# A minibinder interface on a gamma-butyrobetaine hydroxylase-like domain

A loop cysteine, facing a binder glutamate, marked the site on the target, a gamma-butyrobetaine hydroxylase-like N-terminal domain-containing protein from Pseudomonadota. All structures and binding outcomes here were predicted computationally, not measured.

Target sequence: MSEAPERIAVTNDRSDLRLTFAQGEPLTLSAHRLRAACKCAHCTRARIDNTFPATFEFLSITDVVPQGHFGINIAFSDGHARGIYPWSYLRAIAAA

Starting binder, 93 residues: DTINVELTFKKDKDKSTLKVKIDDEILEKEKVKSDDNNVIYLESDNYFVVFMPKYGMLEIETKDGTVYELAFDNFDDDKSFTAKGASLLRKIN

Predicted complex (target, then binder):
């Protein structure tokens, strides 16, 4: 069972996503880590084809949109906006 | 816009099998459980499909760019399950 955060925020410089939960420590995830962890169909295909970028330079988060009750869609300054991140996946990214 | 989706994910000792029925089309893939891959990818003439069994999420993208997501409460990747559902994500052009 994935717990939704009480608050979702992007830092003022737009470099980090911050999740605050009713219990437990808040999570902070950089735009770079989120973008590198994207598992959308396009990014998944790129990894299979060995064309997924090794690094991302100067990324910021340009939009965050709730997706039902189970996660968020995140848009990045490189124009990539397809990523969907379930709450449990965001926690897994943070723990890595 | 909604689609009818049936998802069957079976875990055997050495293999995982994912079958996704999207309306009248069936996509199926057998995946050997030999490493920690968080994603199972399927593709047909009509669909790109990504399933994250560990996180209980299925994403379906049509070739025209419409994206659907289904999420599953209480998902356990050690168990077989069947789910139905539809959720329309924002279309990305």
């Amino acid at each position: 069972m994935s717990e939704a955060p009480e608050r979702i925020a992007v830092t003022n410089d737009r470099s980090d996503l911050r999740l605050t939960f009713a219990q437990g420590e808040p999570l902070t995830l950089s735009a770079h880590r989120l973008r590198a962890a994207c598992k959308c169909a396009h990014c998944t295909r790129a990894r299979i084809d060995n064309t997924f970028p090794a690094t991302f330079e100067f990324l910021s988060i340009t939009d965050v949109v709730p997706q039902g009750h189970f996660g968020i869609n995140i848009a990045f300054s490189d124009g990539h906006a397809r990523g969907i991140y379930p709450w449990s996946y965001l926690r897994a990214i943070a723990a890595a | 816009d909604t689609i009818n989706v049936e998802l069957t994910f079976k875990k055997d000792k050495d293999k995982s099998t994912l079958k996704v029925k999207i309306d009248d089309e069936i996509l199926e893939k057998e995946k050997v459980k030999s490493d920690d891959n968080n994603v199972i990818y399927l593709e047909s003439d009509n669909y790109f499909v990504v399933f994250m069994p560990k996180y209980g999420m299925l994403e379906i993208e049509t070739k025209d760019g419409t994206v659907y997501e289904l999420a599953f409460d209480n998902f356990d990747d050690d168990k077989s399950f069947t789910a139905k559902g539809a959720s329309l994500l924002r279309k990305i052009n």

The binder met the site mainly through its strands. Each variant was built on the working design, the best one up to that point. Target residues are always identified as such, and all others belong to the binder.

## The glutamates facing target C40 and R82

Predicted binding dropped with V50Y/E61D/L89Q. V50 had rested on target A41 and T44, and L89 on target I84, while E61 had made a hydrogen bond to target H42 and a salt bridge to target R82. The variant could not be placed reliably, leaving the effects of added bulk, a shorter acid and new polarity unresolved.

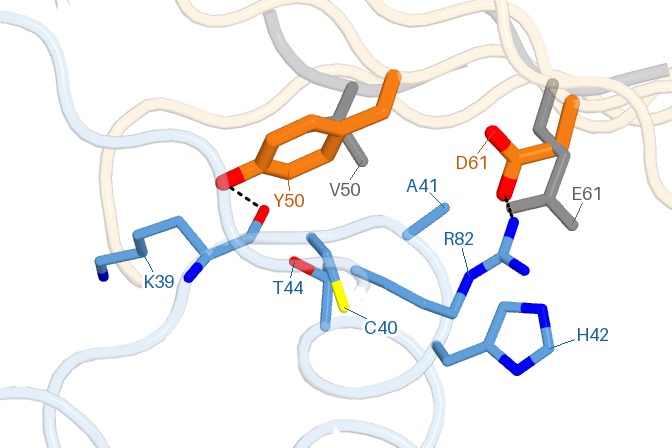
V50Y/E61D near target A41, H42, T44 and R82, with old side chains gray, new ones orange and target residues blue. Here and below, any dashes link polar atoms that lie close in one sampled model; the text goes by what most predictions agree on, which may be fewer bonds.

The E59Q/E61L/I92F variant was expected to bind less strongly than the working design. E59 had lain against target C40, and I92 against target R82. No dependable arrangement emerged, but removing two acids near an arginine may have weakened the charge match.

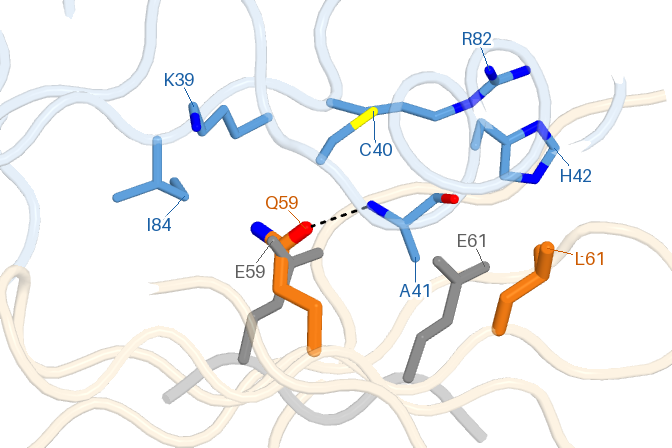
E59Q/E61L beside target C40, H42 and R82.

Following E59R/E61Q/R90T, the complex showed impaired predicted binding and an uncertain geometry. R90 had only grazed target V65. Putting a positive charge at 59 while removing the E61 salt bridge seemed the likelier cause, though neither was isolated.

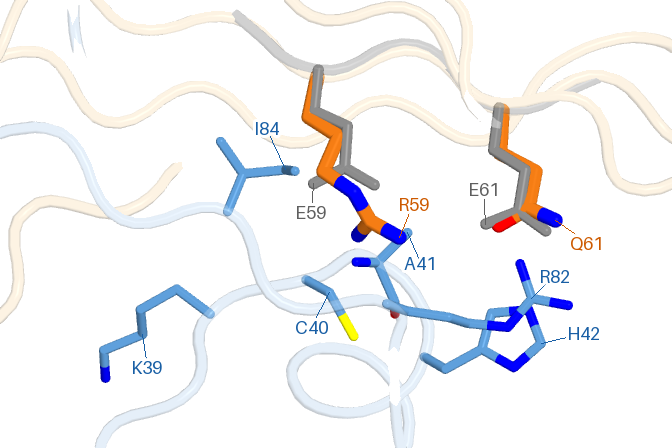
E59R/E61Q laid onto the earlier design's pose, near target C40, H42 and R82.

The modeled complex suggested that E59M/R90Q loosened binding, again without a trustworthy placement. E61 was retained this time, hinting that the glutamate against target C40 mattered in its own right.

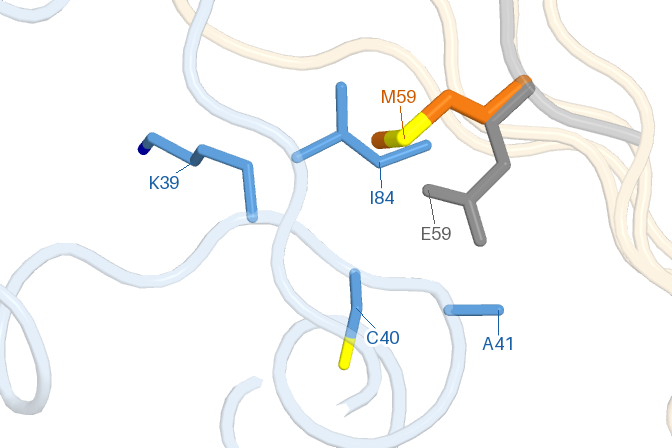
E59M near target K39, C40 and A41.

For E59D/E61Y/L89V, the computed verdict was a large loss. The side chains facing target C40 and I84 were shortened, and a ring replaced the acid paired with target R82. Lost reach and charge were plausible causes, but the new contacts could not be established. The starting binder remained the working design.

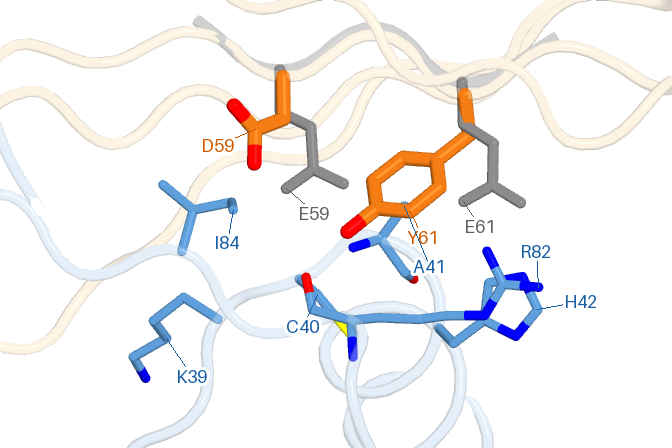
E59D/E61Y laid onto the earlier design's pose, near target C40, H42 and R82.

## The patch around target F70 and I84

E30T/E69N/A71M made the binder bind better in the prediction and was carried forward. Position 30 had no stable target contact before or after. E69 had touched target F70 and I84, whereas N69 kept only the latter, and M71 took over alanine's contact with target F70. Removing a charge and lengthening a nonpolar side chain probably suited this hydrophobic patch, although no replacement could be credited alone.

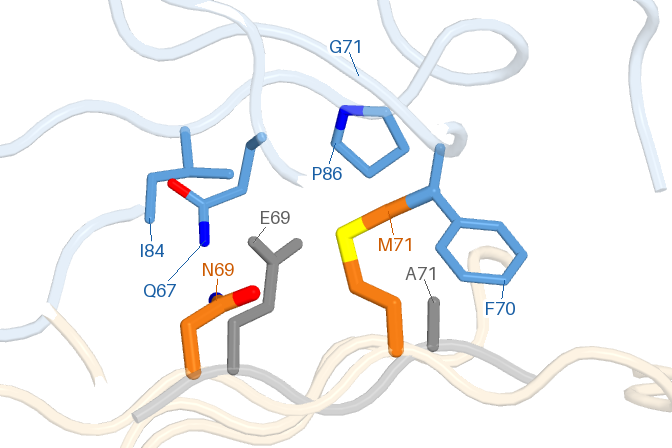
E69N/A71M beside target F70, I84 and P86.

Predicted binding stayed about level with N69H/R90Q, which was not adopted. H69 met target I84 as asparagine had. R90, by now hydrogen-bonded to target N73, gave way to a glutamine bonded to target Q67, apparently an even trade.

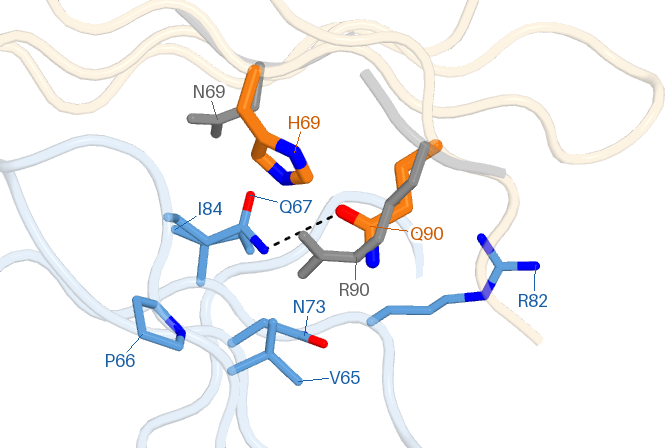
N69H/R90Q near target Q67, N73 and I84.

## The target helix at A41 and its neighboring loops

The E59V/E61K variant was expected to bind far less strongly than the working design, and its position on the target was uncertain. E59 had touched target C40 and hydrogen-bonded to the backbone of target A41, a bond that valine's side chain cannot make. Lysine also reversed the charge facing target R82.

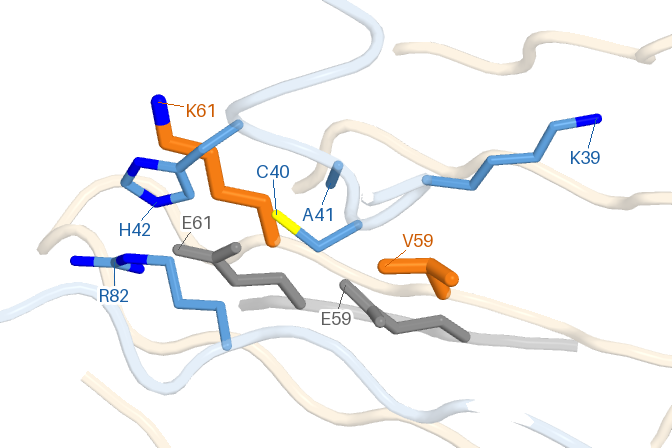
E59V/E61K near target C40, A41, H42 and R82.

Following Y41V/M57L/R90I, the complex showed improved predicted binding, and this became the working design. Y41 had covered target T44, R45 and I48, while V41 only brushed target T44 and I48. L57 kept methionine's contacts with target I84 and P86, and I90 gave up the bond to target N73 for a glancing contact with target Q67.

Elsewhere, F48 and E59 settled against target A41, E59 gained a salt bridge to target R82, and E61 lost its bond to target H42. Removing the tyrosine may have let the binder sit differently against the helix, though that replacement was not tested alone.

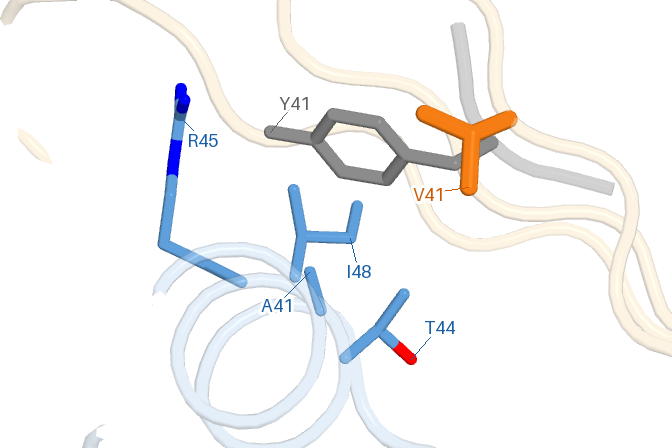
Y41V facing target T44, R45 and I48.

L57S/E61R/V67A made the binder bind worse in the prediction. S57 lost target I84 and scarcely reached target P86, and A67 lost valine's light contact with target R82. R61 touched target A41 but replaced a salt bridge with a like charge near target R82. Among other shifts, M52 moved from target Y89 to target P86. Lost hydrophobic cover and repulsion could both have contributed.

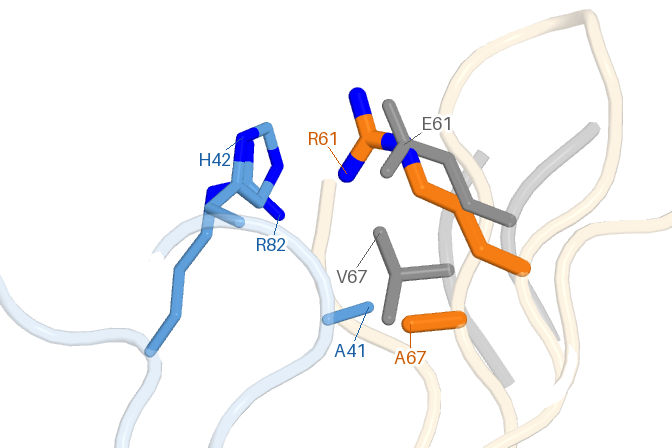
E61R/V67A near target A41, H42 and R82.

For V39Y/F48W/I90S, the computed verdict was a large loss. V39 had rested on target K39 and F48 on target A41 and R45, while I90 had skimmed target Q67. The larger aromatics may have crowded the helix and adjoining loop, but there was no reliable structure to confirm it.

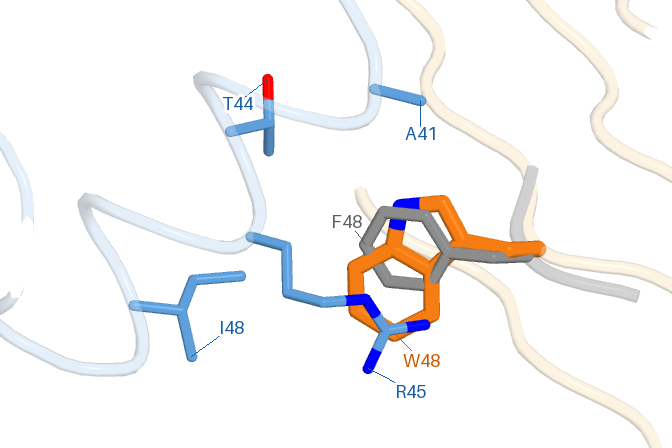
F48W near target A41, T44, R45 and I48.

V39K/E43D/M52Q made predicted binding far worse. The new lysine left target K39 and hydrogen-bonded to target T44, but sat near the positive charge of target R47. D43 preserved the salt bridge to target R45. Q52 kept methionine's contact with target K39 and lost that with target Y89. L57 also lost target P86, and N37 its backbone hydrogen bond to target K39. Repulsion and reduced nonpolar contact were therefore likelier causes than the shorter acid.

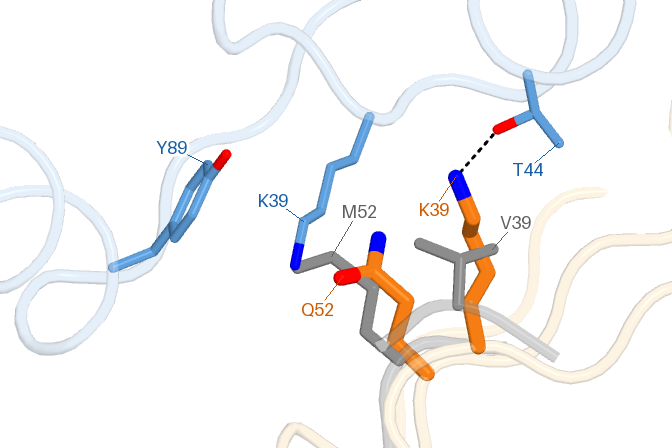
V39K/M52Q beside target K39, T44 and Y89.

## The surface spanning target N73, P86 and Y89

Predicted binding stayed about level with L57F/E61K/I90V, and the working design was kept. F57 added target F70 to leucine's contacts with target I84 and P86, while V90 made no lasting contact. K61 lay against target A41, and both salt bridges to target R82 disappeared. New contacts from V41 and F48 to the target helix may have compensated. In this setting, an acid at 61 appeared dispensable.

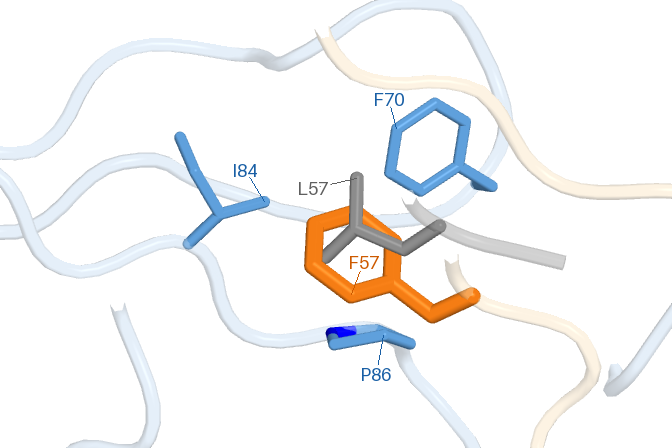
L57F beside target F70, I84 and P86.

The V41A/I90R variant was expected to bind more strongly than the working design and replaced it. Binder A41, like valine, only brushed target T44 and I48. Where isoleucine had skimmed target Q67, the restored R90 lay against target N73 and hydrogen-bonded both to it and to the backbone of target A81. L89 also gained target F70. Arginine's long, polar side chain offered the most visible explanation, although the alanine may have helped.

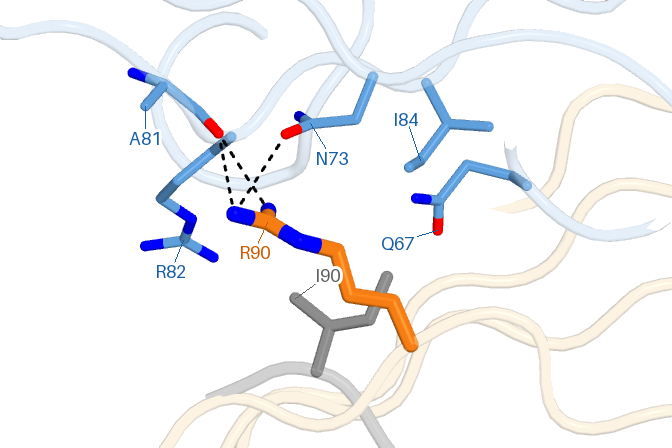
I90R near target Q67, N73 and A81.

Following M52T/L57M/V67L, the complex showed severely impaired predicted binding. M52 had spanned target K39 and Y89, but T52 only grazed the lysine. M57 still met target I84 and P86, and L67 still met target R82. Elsewhere, E59 lost its salt bridge, L89 lost target F70, and R90 lost its bond to target A81. As with M52Q, losing target Y89 accompanied a steep decline, suggesting a role for methionine's flexible, nonpolar chain.

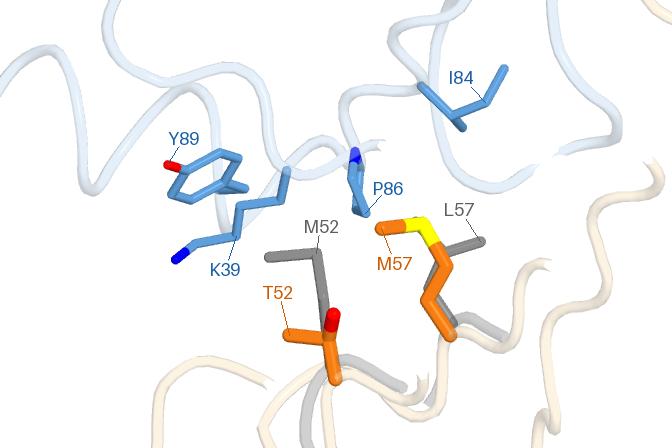
M52T/L57M near target K39, I84, P86 and Y89.

The modeled complex suggested that L57F/V67I loosened binding relative to the working design. F57 again added target F70, while I67 touched target R82 more lightly than valine had. N69 gained a hydrogen bond to target Q67, and I92 a contact with target R82. However, Y55 lost target P86, L89 lost target F70, and E59 lost its salt bridge. The ring may have displaced its neighbors, but it had been tolerated earlier in a different combination, so the cause remained open.

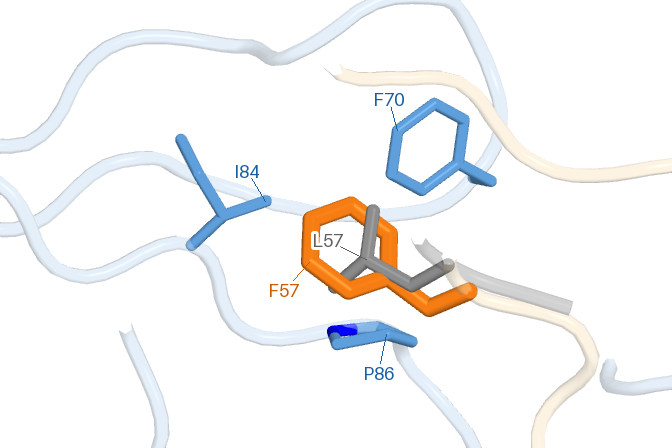
L57F with target F70, I84 and P86.

## The whole interface

The best design came from V41A/I90R and differed from the start by E30T/Y41A/M57L/E69N/A71M. It was predicted to bind far better than the starting binder, with a confidently modeled interface.

Final binder: DTINVELTFKKDKDKSTLKVKIDDEILEKTKVKSDDNNVIALESDNYFVVFMPKYGLLEIETKDGTVYNLMFDNFDDDKSFTAKGASLLRKIN

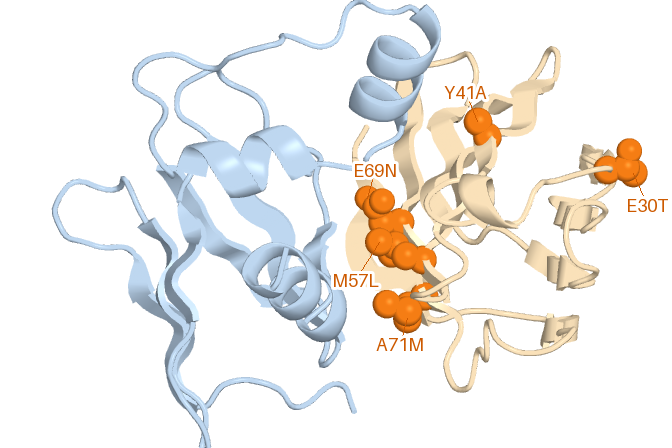
The final complex, with the target pale blue, the binder pale orange and side chains that differ from the start as orange spheres.

The predictions favored glutamate at 59, touching target C40, bonded to the backbone of target A41 and paired with target R82. Every variant that replaced it fared worse, though always with other replacements present. E61 added a less essential salt bridge to the same arginine, E43 paired with target R45, and R90 supplied hydrogen bonds to target N73 and A81.

Around these, the predictions favored nonpolar and aromatic side chains: V39 and M52 against target K39, F48 and V50 on the helix at target A41, and M52 and Y55 on target Y89. L57, M71 and L89 covered the patch of target F70, I84 and P86, alongside an uncharged residue at 69. A small side chain was favored at 41.

With the caution that no replacement was tested alone, the predictions argued against losing E59, placing polar residues at 52 or 57, enlarging 39, 48 or 50, and bringing a positive charge close to target R47.